A nanobody against a DUF3168 domain-containing protein

We start with a nanobody that rests against the helices and neighbouring loops of a DUF3168 domain-containing protein from Bacilli. Every structure and binding effect here is a computational prediction, with no experimental measurement behind it.

The target sequence is: MIEFLETLNLMFREVFPESYLDTNDSEEIIYPYLTYSLNLENINRNTDGFYLDIDIFDNGSSTKNIYNIESLIRHHFDYELKFTDDIFLRYYFQRSIPIPTLSDTLKRRNMQLYCKIDWRNK

The starting nanobody is: EVQLVESGGGLVQPGRSLTLSCAASGFTVRLHVTGWYRQAPGKQRELVAAISRDVGLYADSVKGRFTISRDNAKNSIYLQMNSLRPEDTALYYCAAGVREGKRFNRYWGQGTQVTVSS

Numbering runs sequentially along each chain, without an antibody scheme. In CDR2, Ser52, Arg53 and Val55 gather around target Leu72, while Leu57 lies against target Phe16, Asn65 and Ile69. In CDR1, Val33 touches target Pro17. From CDR3, Arg99 and Arg106 form salt bridges with target Glu14 and Glu18 respectively, and Phe104 covers target Arg13 and Pro17. Each step edits the best design so far, which we call the reference.

We begin with tyrosine in place of Arg53 in CDR2, and predicted affinity is lower. The arginine lies against target Leu72 and His75 and hydrogen-bonds to His76. The variant cannot be positioned reliably, so we cannot say what the tyrosine does instead. The starting design remains the reference.

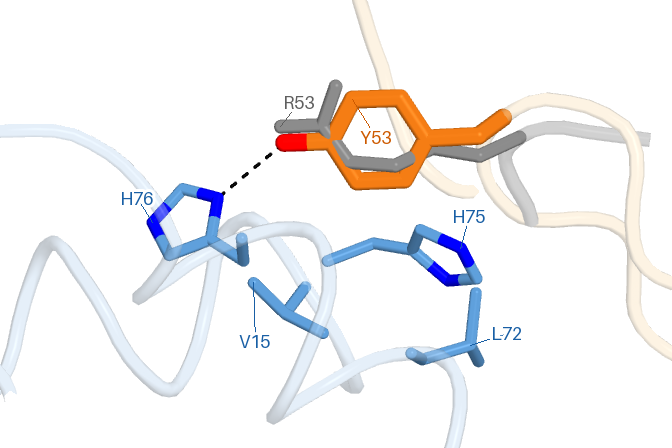
Tyrosine (orange, new) in place of Arg53 (gray, old), with target Val15, Leu72, His75 and His76 in blue. Dashes in these pictures mark polar contacts in a single prediction; the text goes by what most predictions agree on, which may be fewer bonds.

Next comes phenylalanine in place of Val33 in CDR1, which is predicted to strengthen binding greatly. Valine reaches only target Pro17, whereas the ring meets both Pro17 and Phe16. The larger, flat side chain probably buries more of this nonpolar patch. This variant becomes the reference.

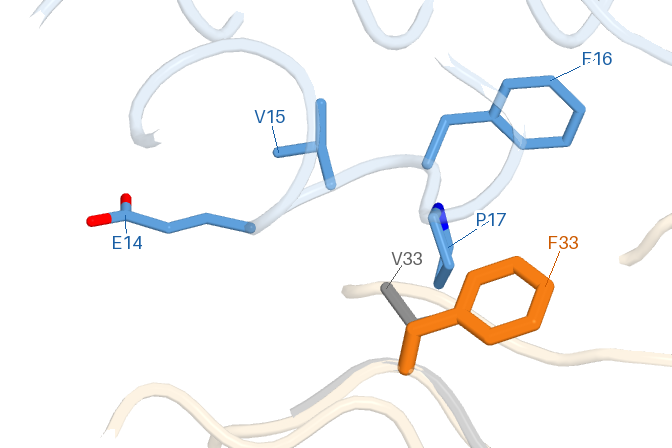
Phenylalanine in place of Val33, beside target Glu14, Val15, Phe16 and Pro17.

With tyrosine in place of Lys102 in CDR3, predicted affinity is lower. Lysine just grazes target Glu3 and Leu10, and tyrosine keeps only the brush with Leu10. Losing a positive charge near a glutamate, or adding bulk, could matter, but such faint contacts do not settle the cause. We keep the lysine.

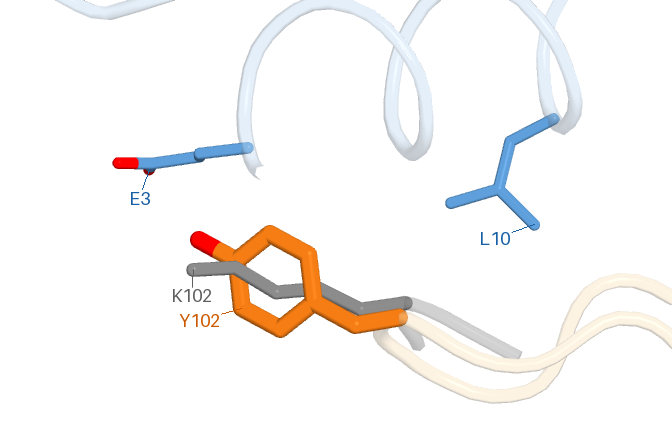
Tyrosine in place of Lys102, with target Glu3 and Leu10.

Now we pair asparagine in place of Ser52 with leucine in place of Phe104, and predicted affinity is about the same. Asparagine keeps serine's hydrogen bond to the backbone of target Val15 and adds one to that of Glu14. Leucine stays against target Arg13 but trades Pro17 for Glu14, while binder Arg99 loses its packing against that glutamate. Gains and losses may cancel, and neither edit is kept.

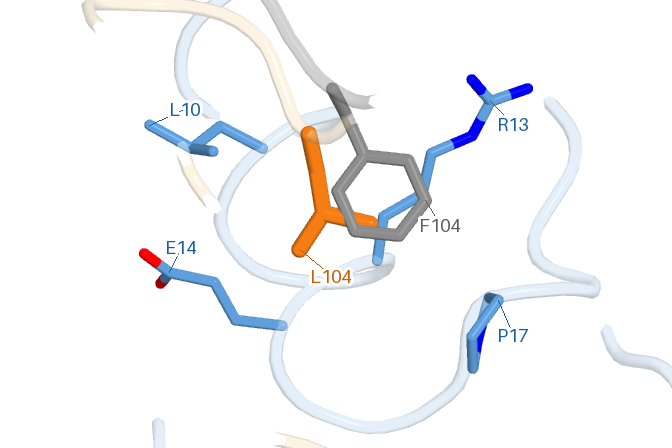
Leucine in place of Phe104, with target Leu10, Arg13, Glu14 and Pro17.

Arginine in place of Ser52 is predicted to strengthen binding. The hydrogen bond moves from the backbone of target Val15 to that of Glu14, and the side chain lies along target Val15 and Leu72. Next door, binder Arg53 gains a hydrogen bond to target His75. Arginine may suit this spot because it offers both a polar tip and more surface for packing than serine. We carry it forward alongside Phe33.

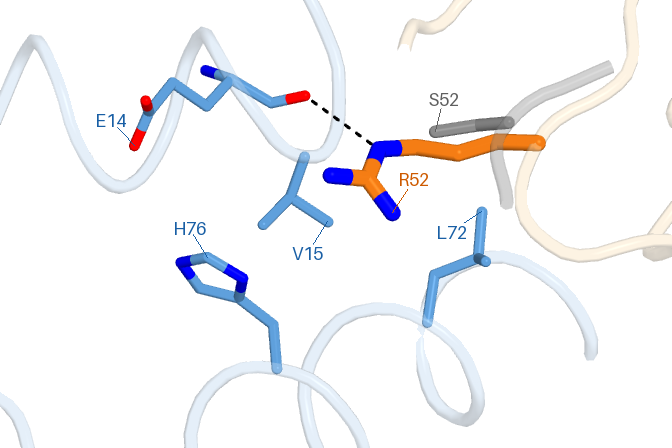
Arginine in place of Ser52, among target Glu14, Val15, Leu72 and His76.

For serine in place of Tyr58 together with glutamate in place of Arg99, predicted affinity is much lower. Binder position 58 still hydrogen-bonds to target Asn65 through its backbone. Position 99, however, loses its packing against target Leu10 and Glu14 and its salt bridge to the latter, and finds no lasting partner. Putting an acid near an acid is a plausible cause, though the pair does not isolate it. Contacts gained elsewhere, including a salt bridge from binder Arg53 to target Glu80, do not compensate, and both edits are dropped.

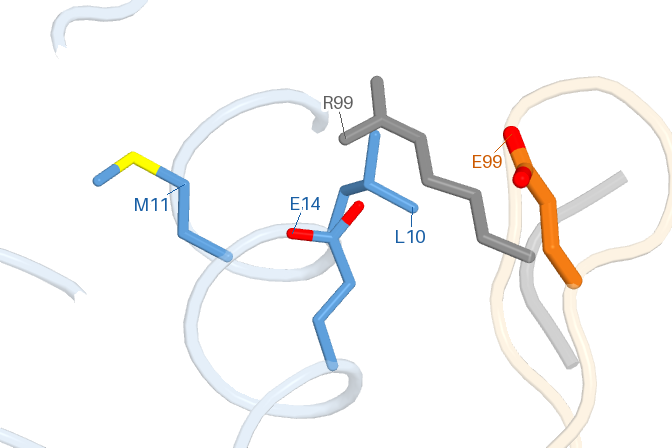
Glutamate in place of Arg99, with target Leu10, Met11 and Glu14.

We return to tyrosine in place of Arg53, now with Phe33 and Arg52 in the binder, and predicted affinity is essentially unchanged. The ring rests on target Leu72 and His75, and the residue hydrogen-bonds to His76, much as arginine does in the starting design. The cost of this edit therefore seems to depend on its surroundings. The reference keeps Arg53.

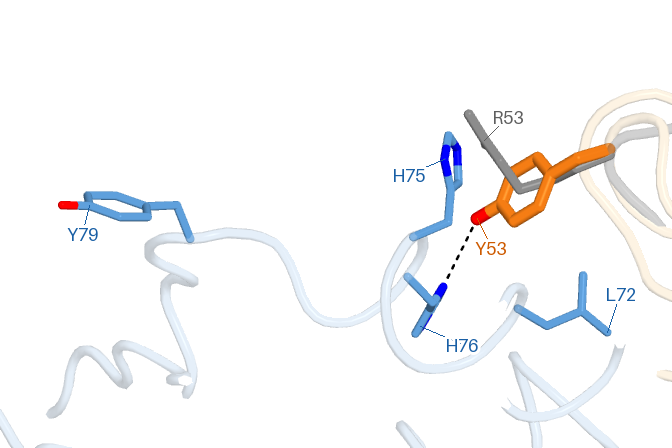
Tyrosine in place of Arg53, near target Leu72, His75, His76 and Tyr79.

Histidine in place of Arg52, combined with glycine in place of Lys102, leaves predicted affinity about level. Histidine still lies against target Val15 and Leu72, though without the hydrogen bond to the Glu14 backbone. Glycine only skims target Leu10. Since the lysine can go here without evident cost, lost charge alone seems a poor explanation for the earlier tyrosine result at 102. The reference stands.

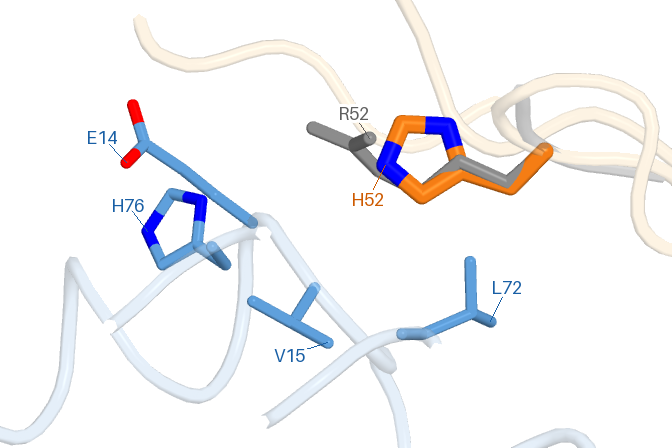
Histidine in place of Arg52, with target Glu14, Val15, Leu72 and His76.

Isoleucine in place of Phe33 is predicted to weaken binding sharply. Both side chains touch target Phe16 and Pro17, so the identity of the partners does not explain the difference. A broad ring may cover them more closely than a branched chain can, which would also fit the valine result. Phe33 stays.

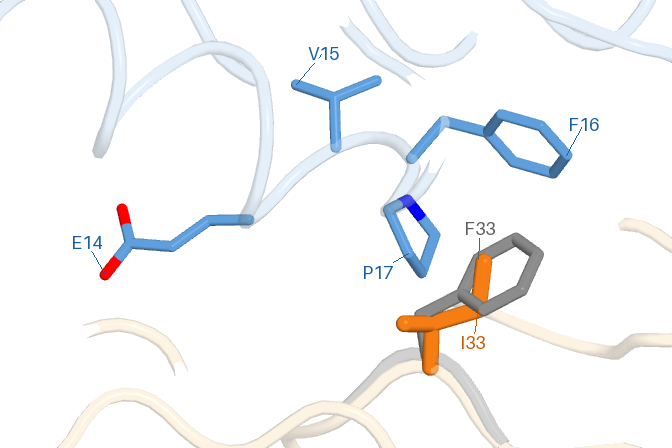
Isoleucine in place of Phe33, beside target Glu14, Val15, Phe16 and Pro17.

Taken alone, histidine in place of Arg52 makes little difference to predicted affinity. Here it reproduces arginine's hydrogen bond to the backbone of target Glu14, as well as the packing against Val15 and Leu72. This suggests that a sizeable polar side chain matters more than a full positive charge. We continue with arginine.

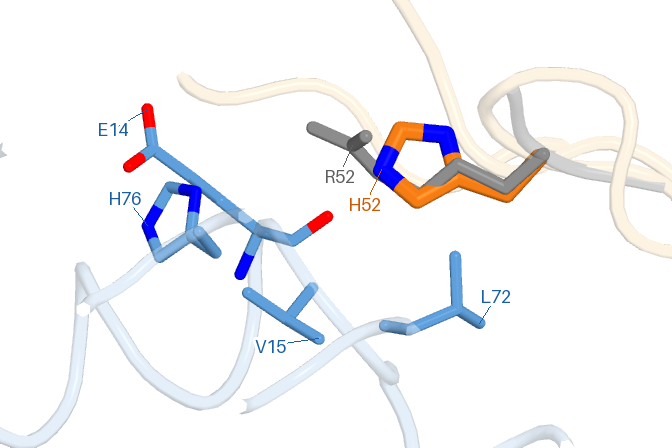
Histidine in place of Arg52, among target Glu14, Val15, Leu72 and His76.

With alanine in place of Arg103 in CDR3, predicted affinity holds steady. Either residue makes only glancing contact with target Leu10, so the long side chain appears to add little to the interface. The edit is not carried forward.

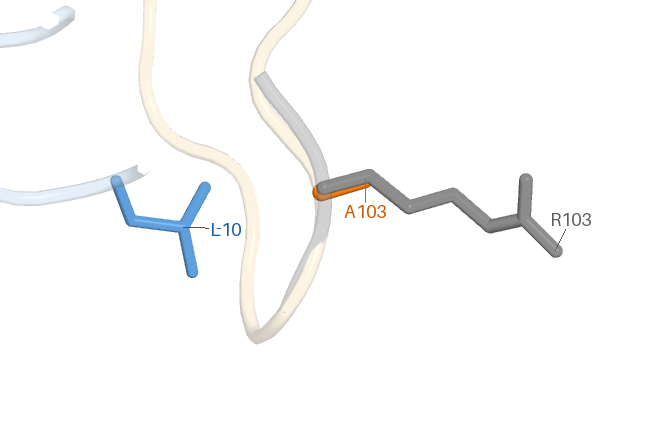
Alanine in place of Arg103, with target Leu10.

The next step puts valine in place of Tyr58 and aspartate in place of Phe104, and predicted affinity is far lower. Valine preserves the backbone hydrogen bond to target Asn65. Aspartate forms a salt bridge with target Arg13 but gives up the ring's packing against Arg13 and Pro17. Binder Arg52 and Arg53 also lose their hydrogen bonds to the target. A surface salt bridge may be poor payment for lost packing, but either edit could contribute, and we keep neither.

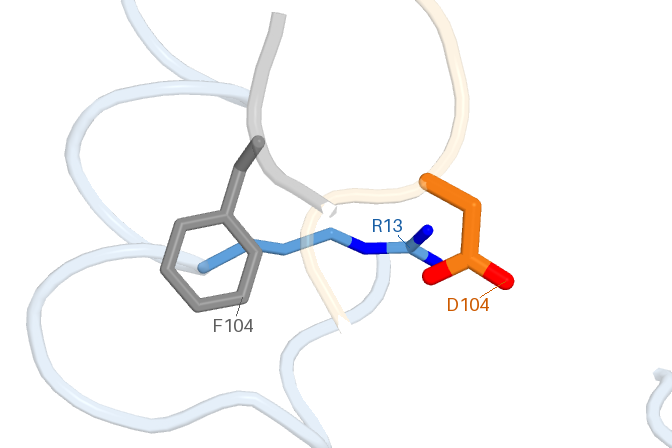
Aspartate in place of Phe104, near target Arg13, with the old binder laid onto the new pose.

Threonine in place of Tyr58 is predicted to weaken binding. The backbone hydrogen bond to target Asn65 survives, so the direct contact offers no explanation. Elsewhere some contacts appear, while binder Arg53 loses its hydrogen bond to target His75. Threonine, like valine, branches close to the backbone and might alter how CDR2 sits. Tyrosine remains.

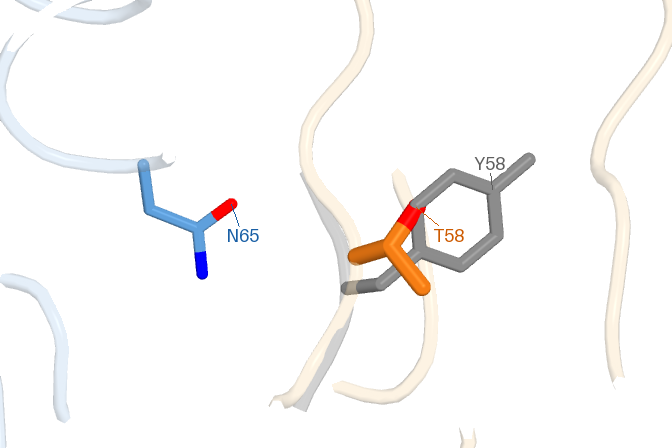
Threonine in place of Tyr58, with target Asn65.

When we put asparagine in place of Val55 in CDR2, predicted affinity is much lower. Valine nestles against target Asn68 and Leu72, while asparagine retains only Leu72. Binder Arg52 also comes off that leucine, and binder Arg53 loses its hydrogen bond to target His75. A polar amide probably fits badly in this nonpolar cluster and unsettles its neighbours. We keep the valine.

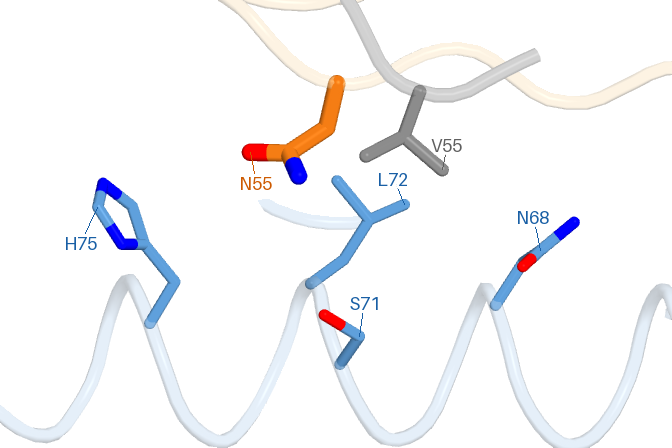
Asparagine in place of Val55, with target Asn68, Ser71, Leu72 and His75.

Tyrosine in place of Leu57, along with glutamate in place of Phe104, gives roughly the same predicted affinity. Tyrosine keeps target Phe16 and Ile69, reaches Leu72 and hydrogen-bonds to Asn65. Glutamate holds on to target Arg13 but loses Pro17. The whole binder shifts, with framework Tyr37 gaining a hydrogen bond to target Glu18 and binder Arg52 losing its packing. We cannot conclude that either edit is neutral alone, and the reference is unchanged.

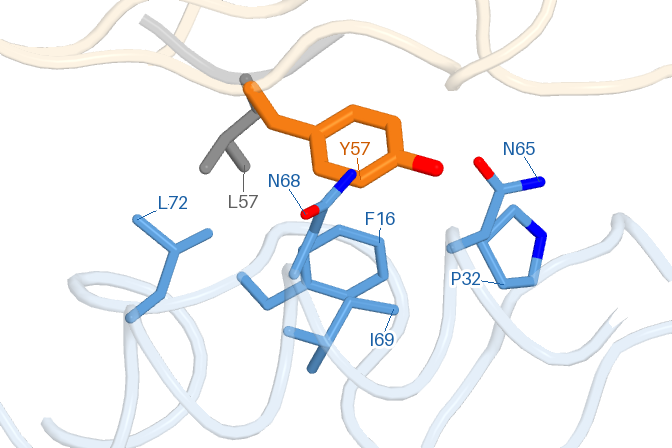
Tyrosine in place of Leu57, with target Phe16, Pro32, Asn65, Asn68, Ile69 and Leu72, and the old binder laid onto the new pose.

Aspartate in place of Tyr58 leaves predicted affinity about where it is. The backbone hydrogen bond to target Asn65 again persists. The aromatic ring thus appears dispensable, and threonine's cost is more plausibly a matter of shape than of small size. The reference retains Tyr58.

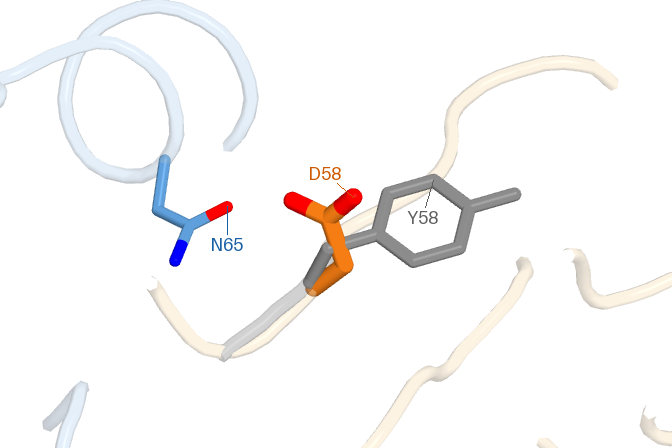
Aspartate in place of Tyr58, with target Asn65.

In CDR3, we now take tyrosine in place of Phe104 and methionine in place of Arg106, and predicted affinity is higher. Tyrosine preserves the ring's contact with target Arg13 and Pro17 and adds a hydrogen bond to the Arg13 backbone. Methionine stays against target Pro17 but gives up the salt bridge to Glu18. The added hydrogen bond, a less polar neighbour for the proline, or both could be responsible. The pair enters the reference.

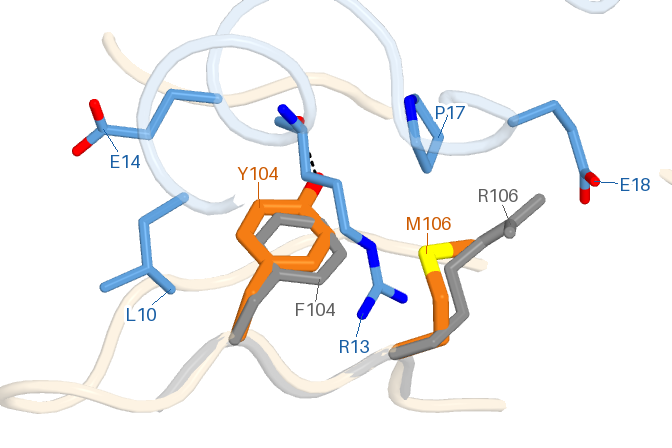
Tyrosine in place of Phe104 and methionine in place of Arg106, with target Leu10, Arg13, Glu14, Pro17 and Glu18.

On this reference, isoleucine in place of Phe33 is predicted to weaken binding. Target Phe16 and Pro17 are once more the partners of either residue, so the difference presumably lies in how well they fit. The preference for the ring survives the changes in CDR3, and Phe33 stays.

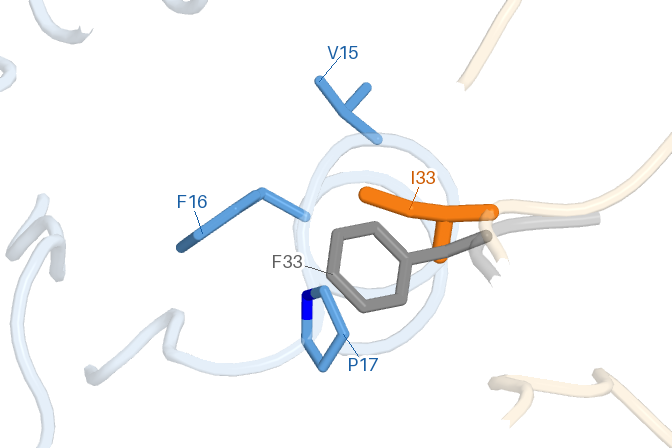
Isoleucine in place of Phe33, beside target Val15, Phe16 and Pro17.

The best design overall therefore differs from the start by Phe33, Arg52, Tyr104 and Met106. Its predicted affinity is far higher than the starting design's, and its interface is modelled with confidence.

Its sequence is: EVQLVESGGGLVQPGRSLTLSCAASGFTVRLHFTGWYRQAPGKQRELVAAIRRDVGLYADSVKGRFTISRDNAKNSIYLQMNSLRPEDTALYYCAAGVREGKRYNMYWGQGTQVTVSS

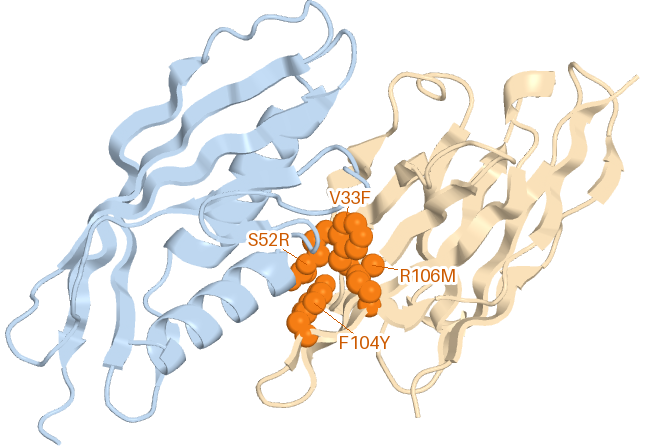
The whole final complex, with the target pale blue, the binder pale orange and the side chains that differ from the start as orange spheres.

So what does this target want from a binder? The predictions favor an aromatic ring at binder position 33, over target Phe16 and Pro17, and a nonpolar valine at 55, against target Asn68 and Leu72. At binder position 52 they favor a sizeable polar residue, arginine or histidine, that can lie on target Val15 and Leu72 while reaching the Glu14 backbone. Binder Leu57 completes the nonpolar contact, and position 53 accepts arginine or tyrosine once Phe33 and Arg52 are present. In CDR3, they favor keeping Arg99 opposite target Glu14 and using Tyr104 and Met106 together around target Arg13 and Pro17, while Arg103 appears dispensable.

On the binder, the predictions argue against valine or isoleucine at 33, asparagine at 55, threonine at 58 and tyrosine at 102. Glutamate at 99 and aspartate at 104 also look unfavorable, with the caution that each appears only alongside an edit at 58.